# Nanobody changes against a Propionibacteriaceae methyltransferase

The target is a SAM-dependent methyltransferase from Propionibacteriaceae, or possibly one domain of it. Its site combines helical surface with neighbouring loops. The binder is a 113-residue nanobody. All structures and binding effects here are computed, not measured.

Target sequence: MSAQRAAAQCWQAIAAVLTGERPEPPARPDWRADSVADWLVSLGWDRQALGERRRHCQQERLVWPDRLPDDLASGLEFARYSALLAEVRRLLGVDGLPSAIHHGPRIIGPAEERLLREVPPHSVQS

Starting binder: QVQLVESGGGLVQPGRSLRLSCAASGYLIRLYEMAWYRQAPGKQRELVASITARGKTTYADSVKGRFTISRDNGKNTVYLQMNSLKPEDTAVYYCNVGQRDYWGQGTQVTVSS

A model of the two together, with the target as the first chain:
Amino acid sequence: MSAQRAAAQCWQAIAAVLTGERPEPPARPDWRADSVADWLVSLGWDRQALGERRRHCQQERLVWPDRLPDDLASGLEFARYSALLAEVRRLLGVDGLPSAIHHGPRIIGPAEERLLREVPPHSVQS
Amino acid sequence: QVQLVESGGGLVQPGRSLRLSCAASGYLIRLYEMAWYRQAPGKQRELVASITARGKTTYADSVKGRFTISRDNGKNTVYLQMNSLKPEDTAVYYCNVGQRDYWGQGTQVTVSS
């Protein structure tokens, strides 16, 4: 009941903010980042595809990761979600440390982009 | 700047077909789920069809077998082929990117004798 539902909600939340899609998680989701990453890759969201989406959003000044939908945020274990999301992003090469060498700083305001990505630990991110 | 422009609506007799188009700019649609919604007078807006970035489609029960969503990533355009139209399909049809809160003018489809 609740333990598997909590993990499934968390997997969906991670998929939603990284891809904008709401795929159904497998029947027995766990709390391992490599399991979530493998799942996303199986859906076609590998390192290259997520990198393309991130870069496109940066170029078009669209927010990425996407805003977490309200229904997925309700009752979500945010501390576990945040830790899992950070590790999944690291595994898939789209982690929270923005590259200073990407071409955004010369086209757009780099300080604003870095601040948007580097949210203080005590801030709510939904 | 992001824009979604719907076209292809019109007045048609029952049983006929229409093809709706949604031309996108500012979004590279191959990276996003795209959807068609519709809203009839006095009713809530409802999902008609969606297509994921990887091509998986979903349809409302009321349109399965009659409507087909597709995309042309080269033209950055999403289509809704509507066959065997019924008066119940009368609505304003809207294109949507990833369920974001953006609703353009839409395109009117009217199915009437």
């Amino acid at each position: 009941m609740s333990a598997q539902r909590a993990a499934a909600q968390c997997w969906q939340a991670i998929a939603a903010v990284l891809t904008g899609e709401r795929p159904e998680p497998p029947a027995r989701p766990d709390w391992r980042a490599d399991s979530v990453a493998d799942w996303l890759v199986s859906l076609g969201w590998d390192r290259q595809a997520l990198g393309e989406r991130r870069r496109h959003c940066q170029q078009e000044r669209l927010v990425w990761p996407d805003r977490l939908p309200d229904d997925l945020a309700s009752g979500l274990e945010f501390a576990r979600y945040s830790a899992l999301l950070a590790e999944v992003r690291r595994l898939l090469g789209v982690d929270g440390l923005p590259s200073a060498i990407h071409h955004g700083p010369r086209i757009i305001g780099p300080a604003e982009e870095r601040l948007l990505r580097e949210v203080p630990p005590h801030s709510v991110q939904s | 700047q992001v824009q979604l422009v719907e076209s292809g609506g019109g007045l048609v007799q029952p049983g006929r077909s229409l093809r709706l188009s949604c031309a996108a700019s500012g979004y590279l649609i191959r990276l996003y789920e795209m959807a068609w919604y519709r809203q009839a007078p006095g009713k809530q807006r409802e999902l008609v069809a969606s297509i994921t970035a990887r091509g998986k489609t979903t349809y409302a029960d009321s349109v399965k077998g009659r409507f087909t969503i597709s995309r042309d990533n080269g033209k950055n355009t999403v289509y809704l082929q509507m066959n065997s139209l019924k008066p119940e399909d009368t609505a304003v049809y809207y294109c949507n990117v990833g369920q974001r809160d953006y609703w353009g003018q839409g395109t009117q489809v009217t199915v009437s004798s």

At the start, the binder's CDR1 loop lies against the target helix bearing Glu52, Arg53 and His56. CDR2 meets target Glu21, Gly44 and Trp45, and CDR3 reaches target Asp66. Numbering is sequential along each chain and follows no antibody scheme. Each mutant is made from, and compared with, the working design, meaning the best one so far.

Mutant 1. The binder takes tyrosine in place of Leu31 and valine in place of Ala53. What follows for predicted binding is severe impairment. Leu31 lies against target Glu52 and His56, with a backbone hydrogen bond to target Arg53, while Ala53 rests on target Trp45 and bonds through its backbone to target Glu21. Both changes add bulk at close contacts, but the mutant has no reliable pose to show what goes amiss. It is dropped.

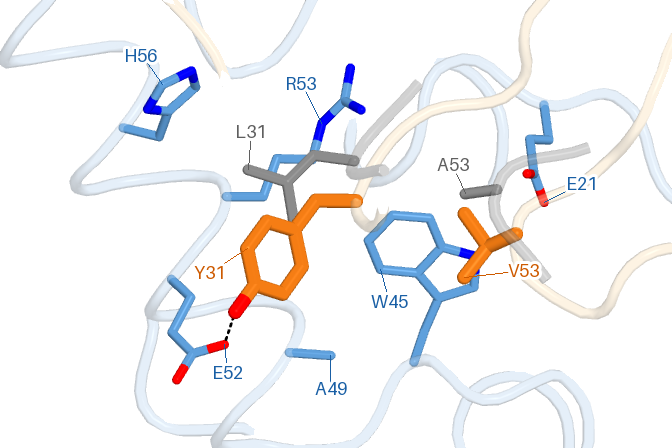
Tyrosine in place of Leu31 and valine in place of Ala53 near target Glu21, Trp45, Arg53 and His56, with old side chains gray, new ones orange and target residues blue. The close-ups each come from a single predicted structure, whose polar contacts are dashed; the discussion ignores those that don't recur across predictions.

Mutant 2. With leucine in place of Gly26 and asparagine in place of Tyr32, predicted affinity falls sharply. Gly26 only grazes the target, whereas Tyr32 presses against target Arg53 and His56. The mutant cannot be placed with confidence. A small polar amide may be a poor substitute for that ring, though losing glycine could also distort CDR1.

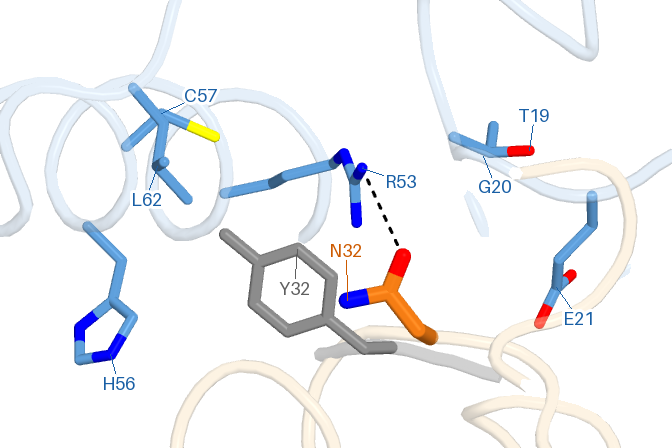
Asparagine in place of Tyr32, with target Arg53, His56, Cys57 and Leu62.

Mutant 3. The mutant with aspartate in place of Gly26 and serine in place of Arg100 seems, as modelled, to have far lower affinity. Arg100 in CDR3 forms a salt bridge with target Asp66, although it also lies near the positive target Arg53. Serine cannot supply that bridge. No dependable pose emerges, and the new charge at the edge of CDR1 may share the blame.

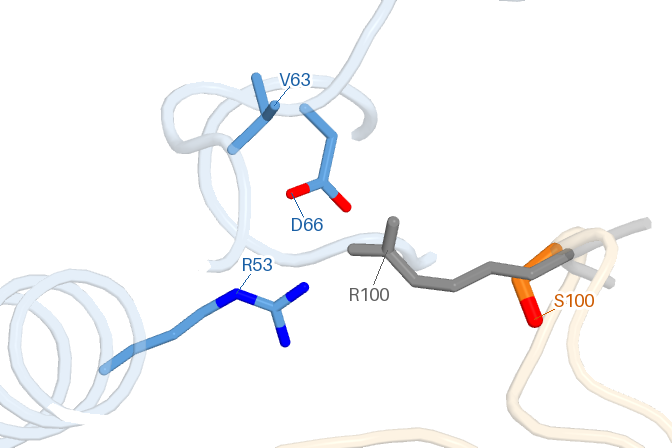
Serine in place of Arg100, overlaid on the earlier pose, with target Arg53, Val63 and Asp66.

Mutant 4. Carrying tyrosine in place of Gly26 and arginine in place of Leu31, the binder is expected to bind much less avidly than the working design. Its position on the target becomes uncertain. Leu31 offers the helix an uncharged surface beside target Arg53, where a second arginine might be repelled, but the effect of replacing Gly26 cannot be separated out.

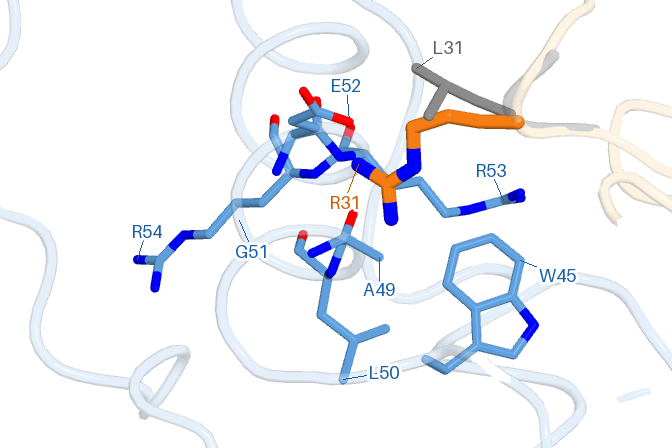
Arginine in place of Leu31, overlaid on the earlier pose, with target Ala49, Glu52 and Arg53.

Mutant 5. With glycine in place of Tyr27, proline in place of Leu28 and aspartate in place of Thr52, computed affinity decreases greatly. The old residues lie against target Leu62, His56 and Glu21 respectively. No trustworthy complex results, and each change has a plausible cost: glycine removes a ring, proline constrains a backbone that hydrogen-bonds to His56, and aspartate brings a negative charge toward Glu21.

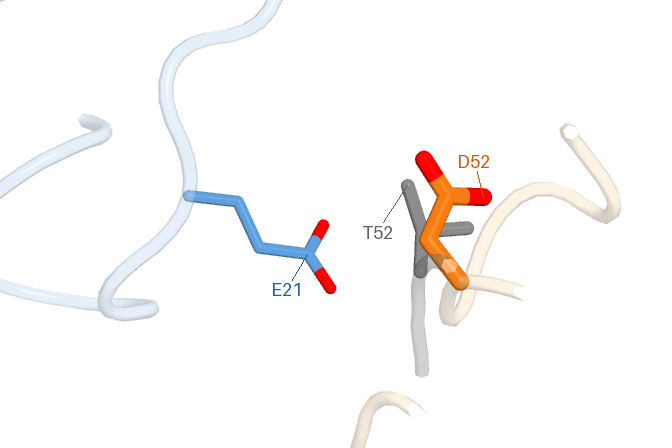
Aspartate in place of Thr52, with target Glu21.

Mutant 6. The binder takes phenylalanine in place of Tyr32, valine in place of Ala53 and phenylalanine in place of Gln99. Predicted binding is enhanced. Phe32 keeps the ring contact with target Arg53 and His56, and Val53 keeps both the backbone bond to target Glu21 and the contact with target Trp45. Phe99 brushes target Gly20, where glutamine has no steady partner. The more hydrophobic face may explain the gain, which comes despite binder Glu33 now sitting close to the like-charged Glu21. No single change can be credited, and all three enter the working design.

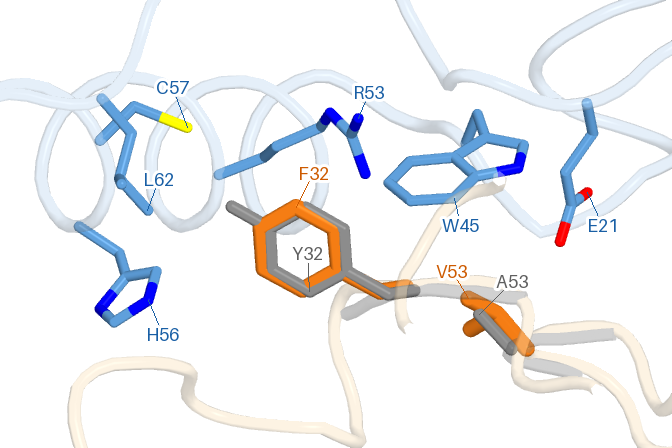
Phenylalanine in place of Tyr32 and valine in place of Ala53, with target Glu21, Trp45, Arg53 and His56.

Mutant 7. With tyrosine in place of Leu31, predicted affinity rises. Like leucine, tyrosine covers target Glu52, Arg53 and His56 and keeps the backbone bond to Arg53, but its broad ring may fit this surface better. The pose shifts, bringing binder Phe32 onto target Leu62 and breaking the salt bridge between binder Arg30 and target Glu52. Tyr31 is carried forward. The same Tyr31 and Val53 fare badly in mutant 1, so their value apparently depends on Phe32, Phe99 or both.

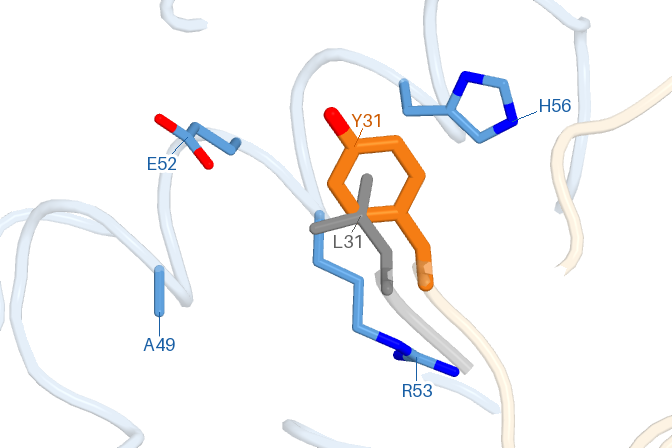
Tyrosine in place of Leu31, with target Ala49, Glu52, Arg53 and His56.

Mutant 8. The mutant with leucine in place of both Tyr31 and Phe99 appears to have lower modelled affinity. In the working design, Phe99 has settled against target Ala16, Gly20, Glu21, Arg22 and Pro69, whereas Leu99 makes no lasting contact. The pose moves, restoring the salt bridge of binder Arg30 and taking binder Phe32 off target Leu62. This undoes the trade seen in mutant 7 and suggests that aromatic packing is worth more here than that bridge. Both rings stay.

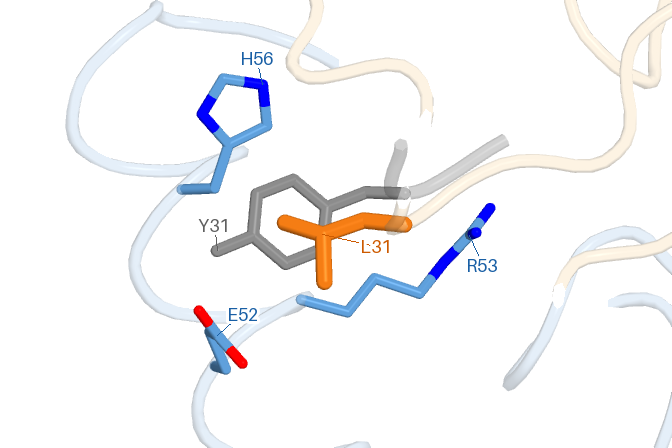
Leucine in place of Tyr31, with target Glu52, Arg53 and His56.

Mutant 9. Given phenylalanine in place of Leu28, arginine in place of Phe32 and lysine in place of Tyr102, the binder is predicted to bind far less avidly. Phe32 nestles against target Arg53, His56, Cys57 and Leu62, binder Tyr102 also covers Leu62, and Leu28 rests on His56. No convincing pose remains. Swapping two rings for positive charges probably spoils this patch, though the larger residue at position 28 may contribute.

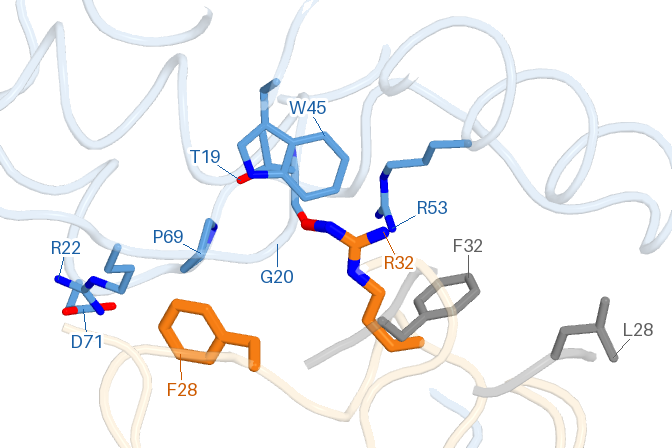
Arginine in place of Phe32 and phenylalanine in place of Leu28, with target Gly20, Arg22, Trp45 and Arg53.

Mutant 10. With isoleucine in place of Arg54, computed affinity decreases steeply. This CDR2 arginine lies along target Gly44 and hydrogen-bonds to its backbone. Isoleucine loses both contacts and merely skims target Leu43 as the pose shifts. A short, β-branched side chain seems unable to reach across the exposed backbone of this target loop. The change is not kept.

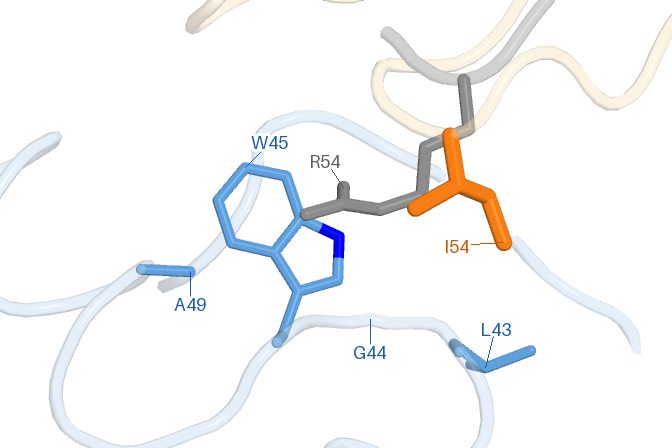
Isoleucine in place of binder Arg54, with target Leu43, Gly44 and Trp45.

Mutant 11. The binder takes lysine in place of Tyr31 and leucine in place of Arg54. The predicted result is badly impaired binding, with no well-defined complex. Lysine trades the ring on the helix for a positive charge near target Arg53. Leucine lacks the flat end group of arginine and may cover target Gly44 poorly. Either change could account for the loss.

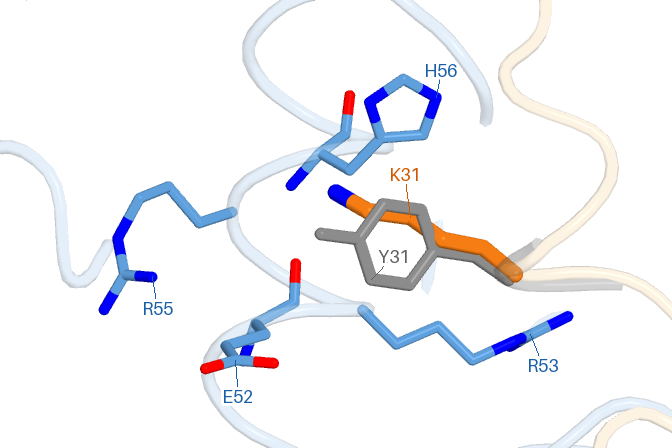
Lysine in place of Tyr31, overlaid on the earlier pose, with target Glu52, Arg53 and His56.

Mutant 12. With proline in place of Leu28 and leucine in place of Val53, predicted affinity falls a long way. Both old residues make backbone hydrogen bonds, Leu28 to target His56 and Val53 to target Glu21. Proline has no amide hydrogen and restricts the loop, while leucine may be too long for the space beside target Trp45. The mutant's placement is too uncertain to tell these explanations apart.

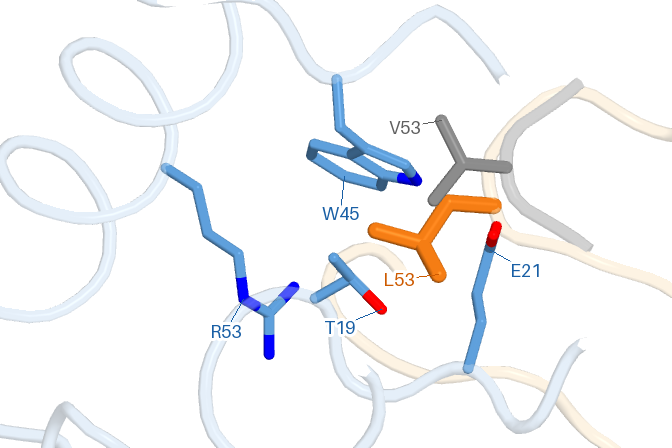
Leucine in place of Val53, with target Thr19, Glu21, Trp45 and Arg53.

Mutant 13. The mutant with arginine in place of Tyr31 seems to have much lower computed affinity than the working design. This change alone removes the ring from target Glu52, Arg53 and His56 and leaves no credible pose. Glu52 might look like a salt-bridge partner, but this stretch of helix appears to prefer an uncharged packing surface.

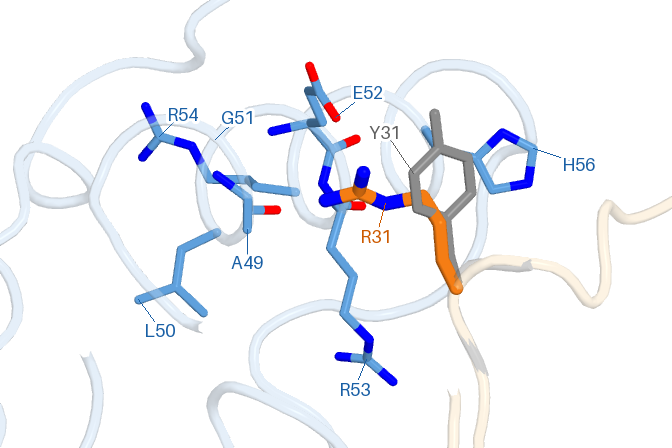
Arginine in place of Tyr31, overlaid on the earlier pose, with target Glu52, Arg53 and His56.

Mutant 14. With tyrosine in place of Arg100, the binder is expected to bind far less avidly. Arg100 pairs with target Asp66 and hydrogen-bonds to the backbone of target Val63, and the tyrosine mutant finds no settled position. Those polar contacts probably outweigh any repulsion from nearby target Arg53, a reading that also fits the serine in mutant 3.

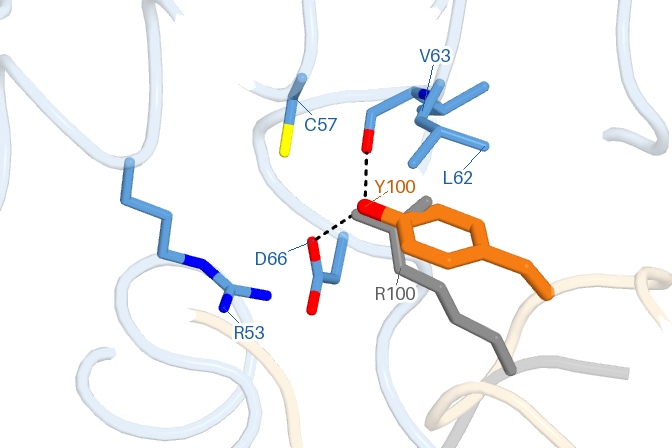
Tyrosine in place of Arg100, with target Arg53, Val63 and Asp66.

Mutant 15. With phenylalanine in place of Tyr27, glycine in place of Thr52 and alanine in place of Phe99, modelled affinity decreases greatly. Either ring at position 27 only grazes the target. Gly52 gives up most of threonine's contact with target Glu21, and Ala99 just brushes target Gly20 and Asp66, where phenylalanine packs broadly. Lost packing at these two positions is the likelier cause, and a new contact between binder Arg100 and target Val63 does not make up for it.

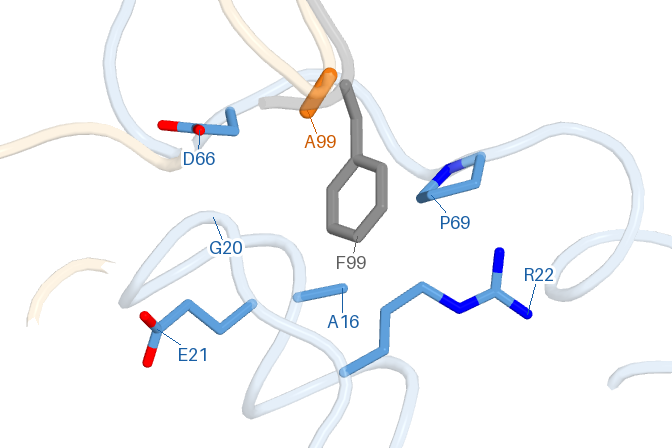
Alanine in place of Phe99, with target Ala16, Gly20, Glu21, Arg22 and Pro69.

Mutant 16. The binder takes tyrosine in place of Leu28 and threonine in place of Glu33. What follows is a large predicted impairment, with no reliable pose. Threonine removes a negative charge beside target Glu21, which in principle should help. Suspicion therefore leans toward tyrosine, which may not fit where Leu28 meets target His56, but neither change is tested alone.

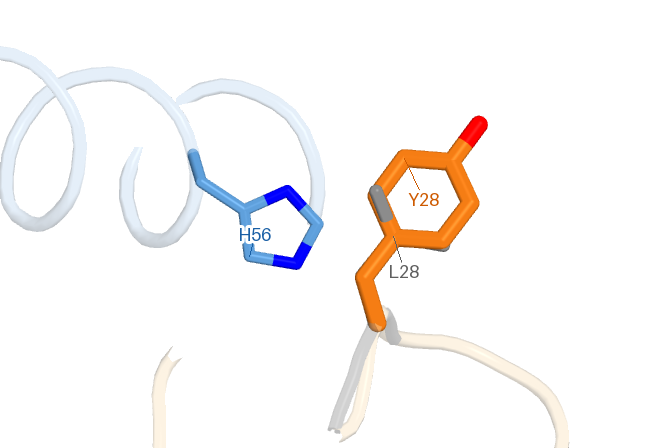
Tyrosine in place of Leu28, overlaid on the earlier pose, with target His56.

Mutant 17. With leucine in place of Glu33 and phenylalanine in place of Arg54, predicted affinity rises. Leu33 still lies against target Glu21, now without the clash of like charges. In a shifted pose, Phe54 gives up the hydrogen bond to target Gly44 but covers both Gly44 and its neighbour Trp45. A flat ring may supply the packing that isoleucine lacks in mutant 10. The share of each change is unknown, and both join the working design.

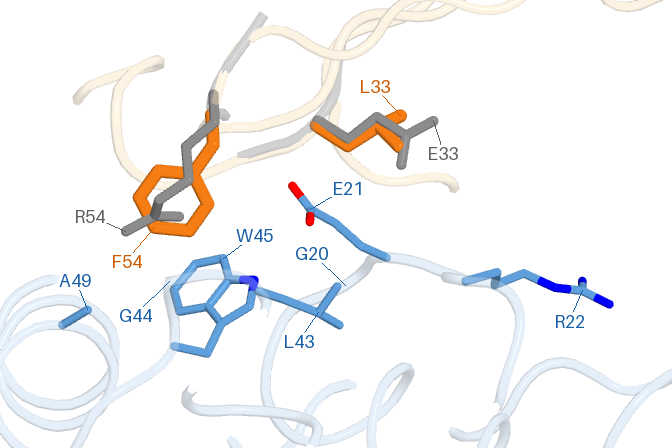
Phenylalanine in place of binder Arg54 and leucine in place of Glu33, with target Glu21, Gly44 and Trp45.

Mutant 18. The mutant with arginine in place of Tyr27 and aspartate in place of Tyr31 appears to have far lower predicted affinity. Tyr27 makes only glancing contact with target His56, Glu60 and Leu62, while Tyr31 sits squarely on the helix. Aspartate would remove that packing and bring a negative charge near target Glu52. It is the more plausible cause, though there is no dependable pose to confirm it. Neither change is kept.

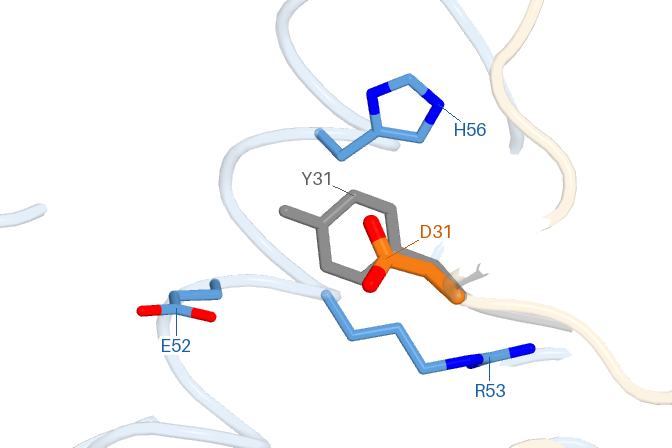
Aspartate in place of Tyr31, overlaid on the earlier pose, with target Glu52, Arg53 and His56.

The best design overall is mutant 17, which differs from the start by Tyr31, Phe32, Leu33, Val53, Phe54 and Phe99. Its interface is modelled with confidence, and it is predicted to bind far better than the starting binder.

Final binder: QVQLVESGGGLVQPGRSLRLSCAASGYLIRYFLMAWYRQAPGKQRELVASITVFGKTTYADSVKGRFTISRDNGKNTVYLQMNSLKPEDTAVYYCNVGFRDYWGQGTQVTVSS

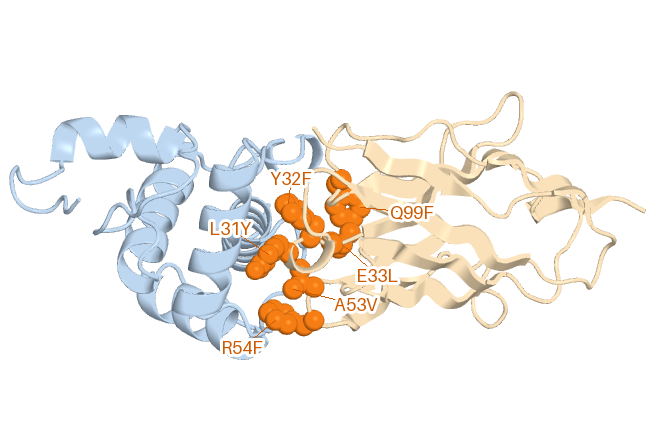
The final complex, with the target pale blue, the binder pale orange and the side chains that differ from the start as orange spheres.

The predictions favor a largely aromatic, uncharged binding face with one charged anchor. In CDR1, that means tyrosine at 31 and phenylalanine at 32 against target Arg53 and His56, with leucine at 28 on His56. Around target Glu21 they favor neutral residues: leucine at 33, threonine at 52 and valine at 53. Rings suit position 54 over target Gly44 and Trp45, position 99 near target Gly20, and position 102 on target Leu62. The anchor is binder Arg100, paired with target Asp66.

Single changes argue against arginine at 31, isoleucine at 54 and tyrosine at 100. Combined changes argue, less firmly, against other charges at 31, asparagine or arginine at 32, acids beside target Glu21, proline or rings at 28, smaller side chains at 52 and 99, and replacing binder Gly26.